Shaping a nanobody against ArsD

How can a nanobody grip a surface where acidic and basic side chains lie among small hydrophobic patches and exposed backbone? That is the problem posed by this site on ArsD, the arsenical resistance operon trans-acting repressor from Moorella.

The target sequence: MAKVKVEIYDYPSSGGGCGCGCGGGAAMTTAAIKKQVGELQQQLEEKFAGQAEAVYIDLRAVPRDQVPSELRALTNGPYPAPLVVVDGTPRYAGDIPCEEIIKEVGNILA

The starting nanobody: EVQLVESGGGLVQAGGSLRLSCVASGIILRLHSVAWYRQPPGNERDWVATIIYERTFYADSVKGRFTVSRDNAKNTLYLQMNSLEPEDTATYYCWDANNEIWGQGTLVTVSS

Predicted structure:
Amino acid sequence: MAKVKVEIYDYPSSGGGCGCGCGGGAAMTTAAIKKQVGELQQQLEEKFAGQAEAVYIDLRAVPRDQVPSELRALTNGPYPAPLVVVDGTPRYAGDIPCEEIIKEVGNILA
Amino acid sequence: EVQLVESGGGLVQAGGSLRLSCVASGIILRLHSVAWYRQPPGNERDWVATIIYERTFYADSVKGRFTVSRDNAKNTLYLQMNSLEPEDTATYYCWDANNEIWGQGTLVTVSS
Repeated sequence: MAKVKVEIYDYPSSGGGCGCGCGGGAAMTTAAIKKQVGELQQQLEEKFAGQAEAVYIDLRAVPRDQVPSELRALTNGPYPAPLVVVDGTPRYAGDIPCEEIIKEVGNILA
Repeated sequence: EVQLVESGGGLVQAGGSLRLSCVASGIILRLHSVAWYRQPPGNERDWVATIIYERTFYADSVKGRFTVSRDNAKNTLYLQMNSLEPEDTATYYCWDANNEIWGQGTLVTVSS
């Protein structure tokens, strides 16, 4: 019973700085990411009942120089958090577009 | 309350093996980014190994000798240490990045 996996990678900043309101295309805050992952998890369960899951992943557990190349655009820049990986393929950065993700998951499960 | 409790440390001869455990409560370890660190006497904590979801990562100094794993049913993180060297002597800690919580540590002493 393999599930379709949606991995949402975050690299929380320890320093302050301009978060929201610095202009378009800014990274989501960690709080916003976690909230949106919860929403996505609920929608995936409603539509696919245990056939898909979304997982929040904090990359601070890996030293920066050990991060795989496909994730370095997030940890080293320039891609804004989060990086969304659908079924092993990086798809989105800086947003969690729940409608599009659910559509992709549905296509994979079809 | 989130707690991480390490165990399995002890005295072992060089070339020997030891398995450390980190039992978690208050979280589901499979859903967290968790790591092993070690602090040699008189030094800073050094990263050892990480398990994130289904991926594992290792410091160069332990690659091929140490294996990190997780038993989801027991909510427990493991570090299997083989071919131990005196330089592996340290207090070993598990760490949950999501909550920024450390365990209390377990001491490993490798004698020559």

All structures and outcomes here are computed, so every statement about binding is a prediction and not a measurement. Numbering runs sequentially along each chain, without an antibody scheme. Each step makes one replacement in the nanobody and is compared with the running best, initially the starting design.

Arg30, in the nanobody's CDR1 loop, forms a salt bridge with the target's Glu53. What does Arg30Asn do? It brings a predicted loss, and the complex cannot be modelled with confidence. Asparagine is shorter and neutral, so it probably cannot stand in for the charge pair.

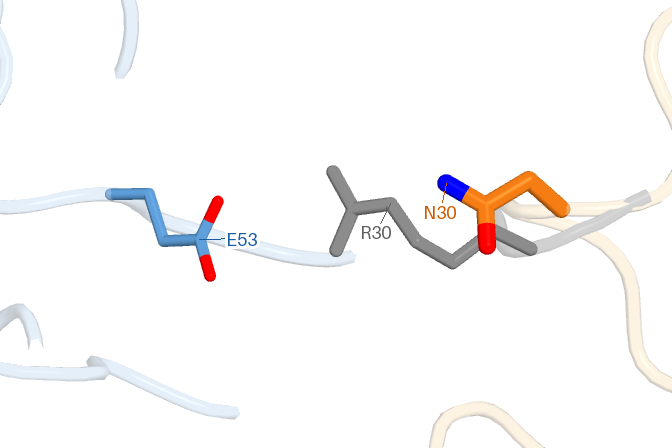
Arg30Asn beside Glu53, with the old side chain gray, the new one orange and target residues blue, as in all the close-ups. Throughout, dashed lines are the polar contacts of just the one model drawn; only those that persist from model to model count as bonds in the text.

Thr50 in CDR2 hydrogen-bonds to the backbone of the target's Ala61 and rests against Ala61 and Val62. How does Thr50Ile fare? The predicted loss is large, and no reliable pose emerges. Isoleucine keeps the branched shape but adds bulk and lacks the hydroxyl, which likely leaves a backbone group without its partner.

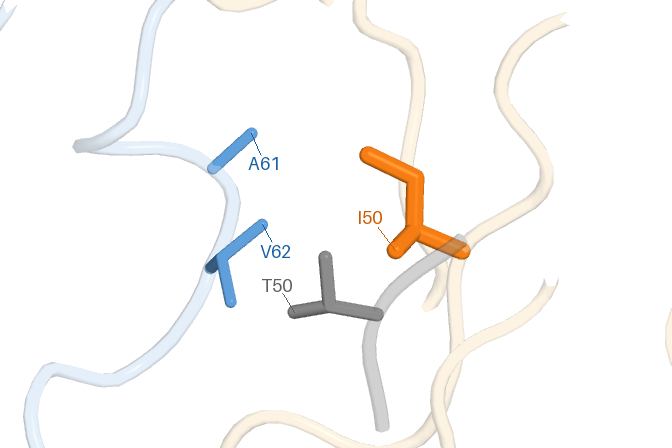
Thr50Ile with the target's Ala61 and Val62.

Ser33 in CDR1 lies against the target's Asp58 and hydrogen-bonds to its backbone. What follows from Ser33Leu? A large predicted loss results, with the binding arrangement left uncertain. The missing hydroxyl, the added bulk or both could be responsible.

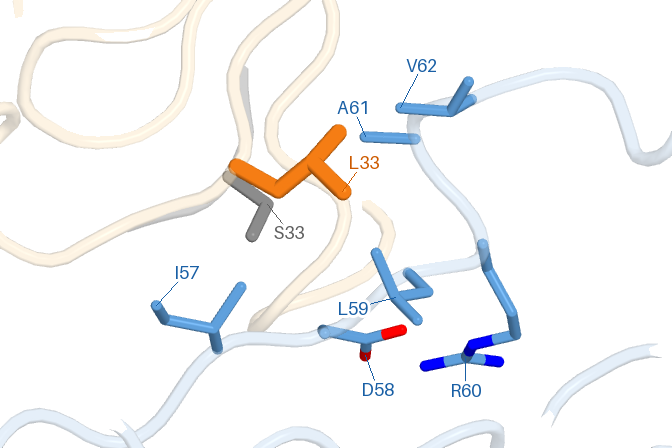
Ser33Leu laid onto the earlier design's pose, beside target residues Ile57 through Val62.

Glu54 in CDR2 makes a salt bridge with the target's Lys5. What is the effect of Glu54Ala? This is a large predicted loss, without a dependable pose. A methyl group presumably offers the lysine neither the reach nor the polar partner it needs.

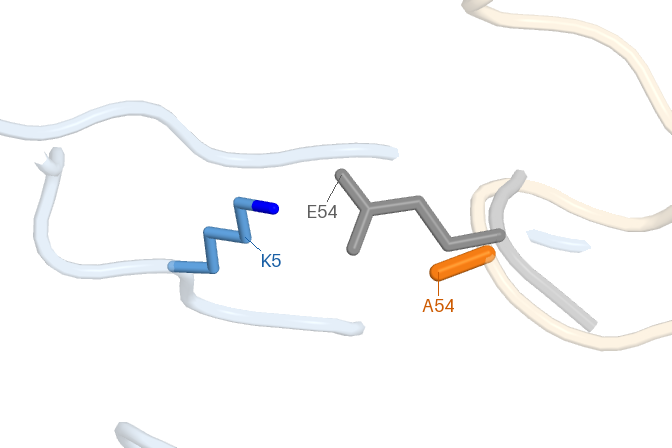
Glu54Ala with the target's Lys5.

His32 in CDR1 has no steady contact with the target. What happens with His32Ser? It gives a predicted gain and joins the running best. Ser32 makes no steady contact either, but the neighbouring Leu31 now meets the target's Val55, while Arg30 comes near the like-charged Lys3. The smaller residue may let the loop settle differently.

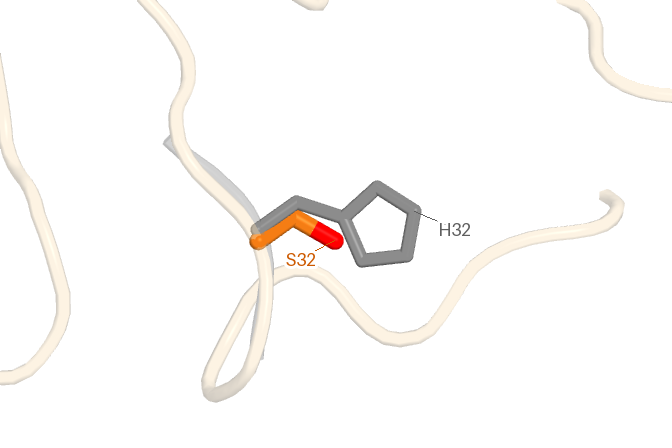
His32Ser, with no target residue close enough to draw.

Trp95 in CDR3 leans on the target's Arg60. How does Trp95Tyr compare? The result is a predicted loss. Tyrosine holds no steady contact, and the nanobody also gives up its Leu31 contact with Val55 and its Ala97 contact with Asp58, while Arg30 leaves Lys3. The broader indole ring probably covers the arginine better and steadies the whole pose.

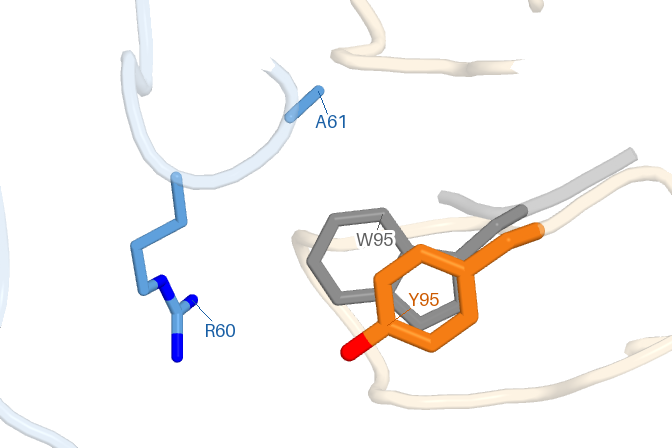
Trp95Tyr with the target's Arg60 and Ala61.

In the running best, Glu54 both lies along and pairs with the target's Lys5, close to the like-charged Glu53. What does Glu54Asp change? A predicted loss follows. Aspartate keeps the salt bridge and sits away from Glu53, but no longer packs against the lysine. Side-chain length seems to matter even when charge is preserved.

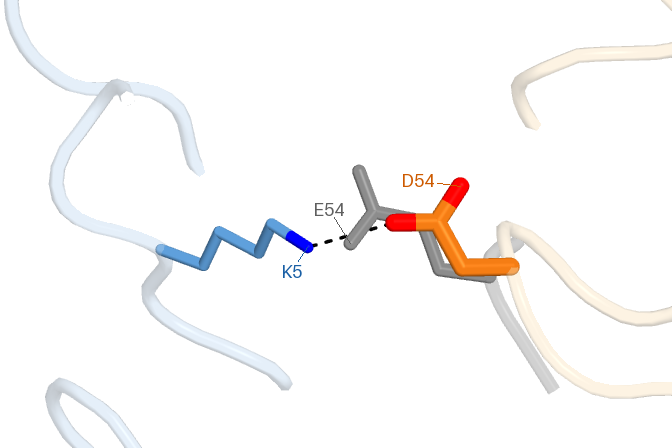
Glu54Asp with the target's Lys5.

Ser33 still bonds to the backbone of the target's Asp58. What comes of Ser33Ala? The model returns a large predicted loss and no trustworthy pose. Alanine adds no bulk, so crowding cannot explain both this result and leucine's. The hydroxyl is the likelier common factor.

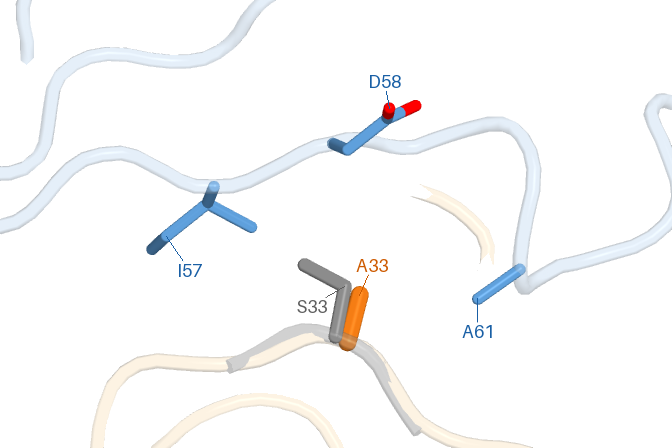
Ser33Ala with the target's Ile57, Asp58 and Ala61.

Thr56 in CDR2 makes no lasting contact with the target. How does Thr56Ile do? It yields a predicted gain and is carried forward alongside His32Ser. Isoleucine also has no steady partner on the target, so the contacts do not explain the result.

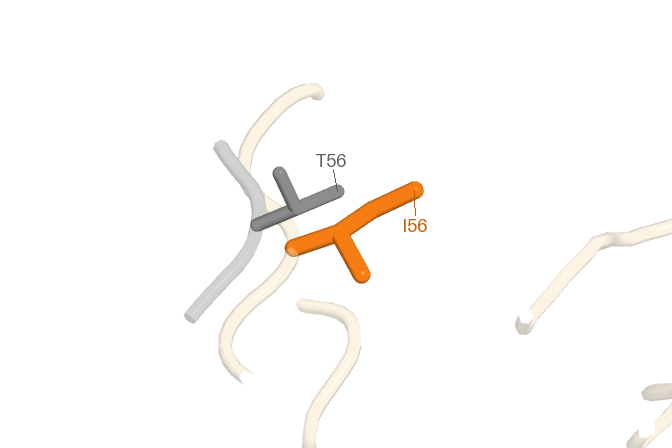
Thr56Ile, with no target residue near enough to show.

Ala97 in CDR3 nestles against the target's Asp58, Arg60 and Ala61, and its backbone hydrogen-bonds to Arg60. What does Ala97Ile bring? The predicted loss is large. Isoleucine touches Arg60 and Ala61 but loses Asp58 and the hydrogen bond. Elsewhere in the nanobody, Ser33 stops packing against Asp58, Trp95 leaves Arg60, and Glu100 loses its salt bridge with Arg60. The branched side chain probably wedges a close fit apart.

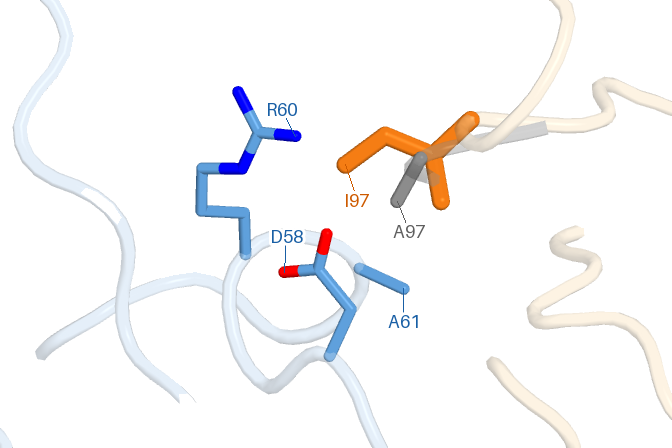
Ala97Ile with the target's Asp58, Arg60 and Ala61.

Phe57 in CDR2 covers the target's Val62 and Pro68. What is the outcome of Phe57Leu? A large predicted gain makes this the running best. Leucine keeps both contacts, and the nanobody's Trp95 now reaches Ala61. A smaller hydrophobic side chain may suit this patch by letting the surfaces close together.

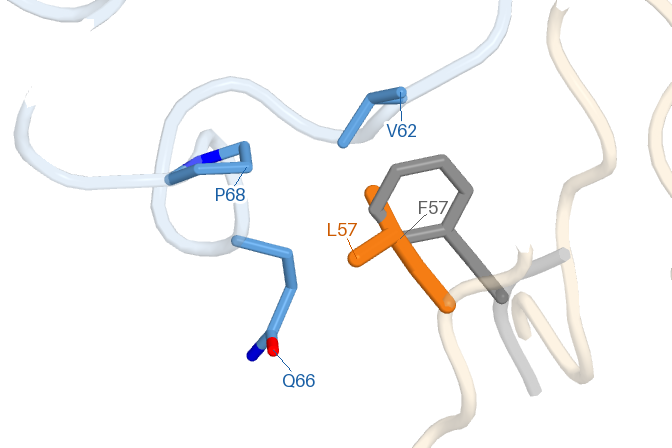
Phe57Leu with the target's Val62, Gln66 and Pro68.

Glu54 retains its packing and salt bridge with the target's Lys5, still near Glu53. How does Glu54Gln compare? Predicted binding is essentially unchanged, and glutamate stays. Glutamine hydrogen-bonds to Lys5, and shedding the repulsion from Glu53 may offset the lost salt bridge. Together with alanine and aspartate, this suggests that a polar group at the right reach matters more than charge.

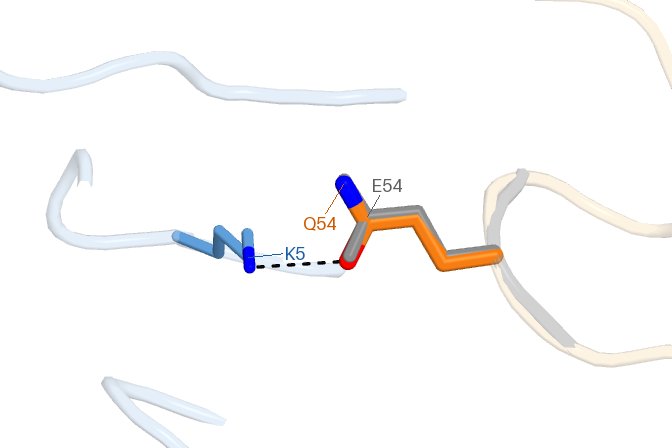
Glu54Gln with the target's Lys5.

Ser33 remains against the target's Asp58, bonded to its backbone. What does Ser33Glu do? It causes a large predicted loss, with no pose to rely on. Glutamate is polar, but it cannot donate a hydrogen bond as serine does, and it would put negative charge near the aspartate.

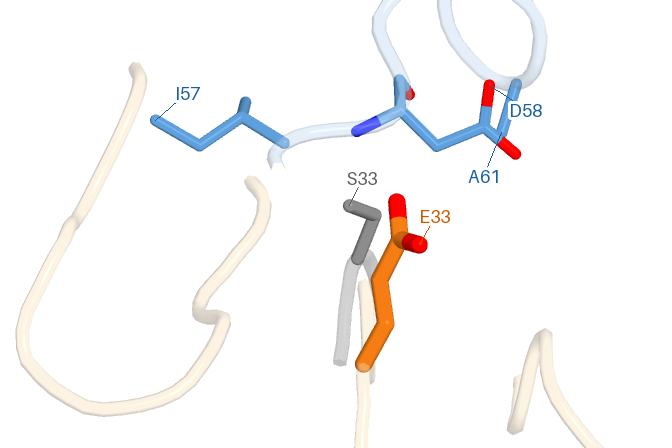
Ser33Glu with the target's Ile57, Asp58 and Ala61.

At that same contact with the target's Asp58, how does Ser33Tyr fare? Here too the predicted loss is large and the pose unresolved. Tyrosine has a hydroxyl, but holds it far out on a bulky ring. The site appears to need that group close to the nanobody's backbone.

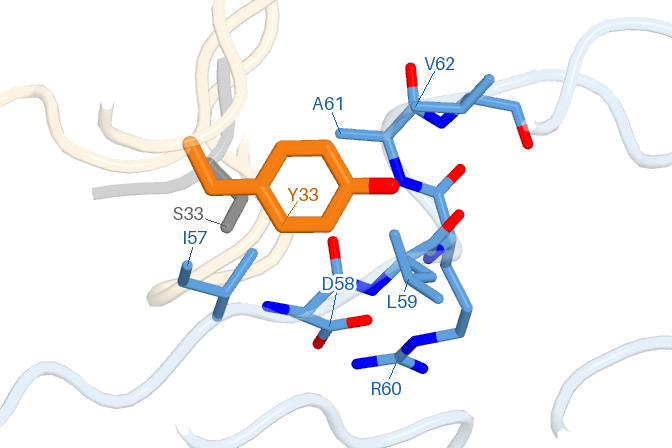
Ser33Tyr laid onto the earlier design's pose, beside target residues Ile57 through Val62.

Leu31 in CDR1 rests on the target's Val55. What follows from Leu31Ser? It produces a predicted loss. Serine only grazes Val55 and Tyr56, and the nanobody's Arg55 loses a hydrogen bond to the target's Tyr9. A small polar residue likely leaves the valine poorly covered.

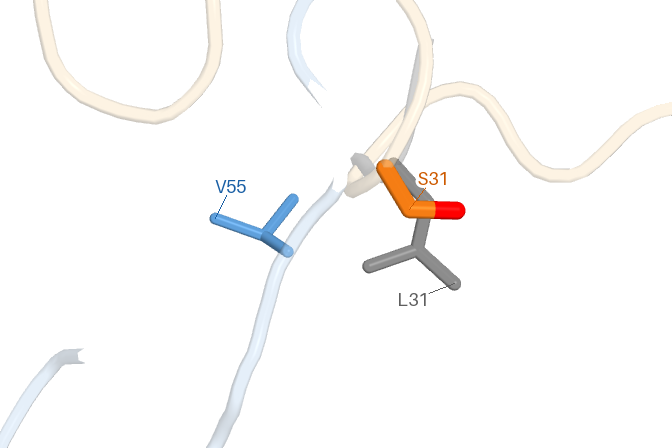
Leu31Ser with the target's Val55.

Ile52 in CDR2 sits against the target's Ile57. What is the effect of Ile52Leu? The prediction hardly moves, so isoleucine is retained. Leucine touches both Ile57 and Val62, while the nanobody's Arg55 gains contact with Pro68 and loses its bond to Tyr9. These changes may roughly cancel.

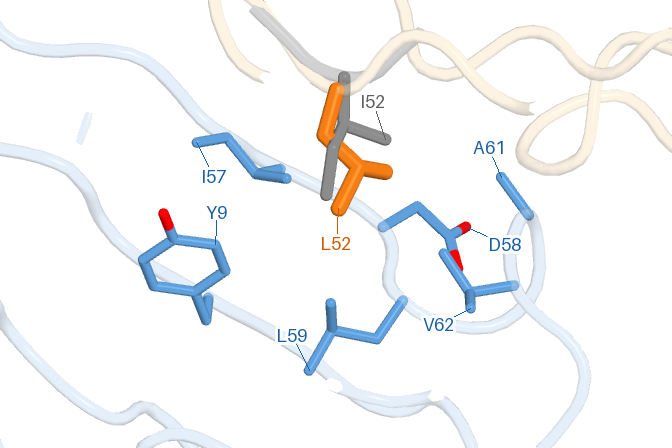
Ile52Leu with the target's Tyr9, Ile57, Asp58, Leu59, Ala61 and Val62.

Val34 in CDR1 only brushes the target's Ala61. What happens with Val34Ile? There is no appreciable predicted change, and valine stays. Isoleucine makes the same faint contact, so its extra carbon seems to add nothing to the interface.

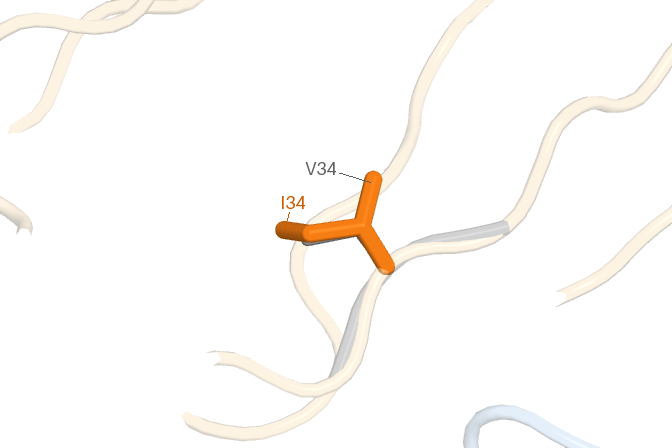
Val34Ile, with no target residue close enough to draw.

The best design overall carries His32Ser/Thr56Ile/Phe57Leu. It shows a large predicted gain over the start, and its interface is modelled with confidence.

Its sequence: EVQLVESGGGLVQAGGSLRLSCVASGIILRLSSVAWYRQPPGNERDWVATIIYERILYADSVKGRFTVSRDNAKNTLYLQMNSLEPEDTATYYCWDANNEIWGQGTLVTVSS

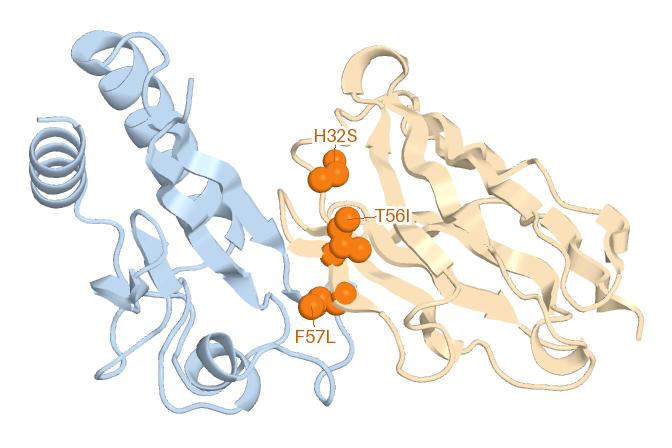
The whole final complex, with the target pale blue, the nanobody pale orange and the side chains that differ from the start as orange spheres.

What, then, does this target want? The predictions favor a close fit around its stretch from Asp58 to Val62. On the nanobody, that means the short hydroxyl side chains of Ser33 and Thr50 for backbone hydrogen bonds, a small Ala97, and a broad Trp95 against Arg60, which also pairs with Glu100. They favor aliphatic residues on the target's hydrophobic patches: Leu31 on Val55, isoleucine or leucine at position 52 on Ile57, and leucine over phenylalanine at position 57 on Val62 and Pro68.

Among the charges, they favor Arg30 opposite the target's Glu53 and glutamate or glutamine at position 54 opposite Lys5. The nanobody's Trp47, Tyr53 and Arg55 also form part of the modelled interface, though, like Glu100, they are untested by replacement. Ser32 and Ile56 are favored despite making no steady contact. The predictions argue against losing or displacing the hydroxyls at 33 and 50, adding bulk at 97, and shrinking the side chains at 30, 31, 54 or 95.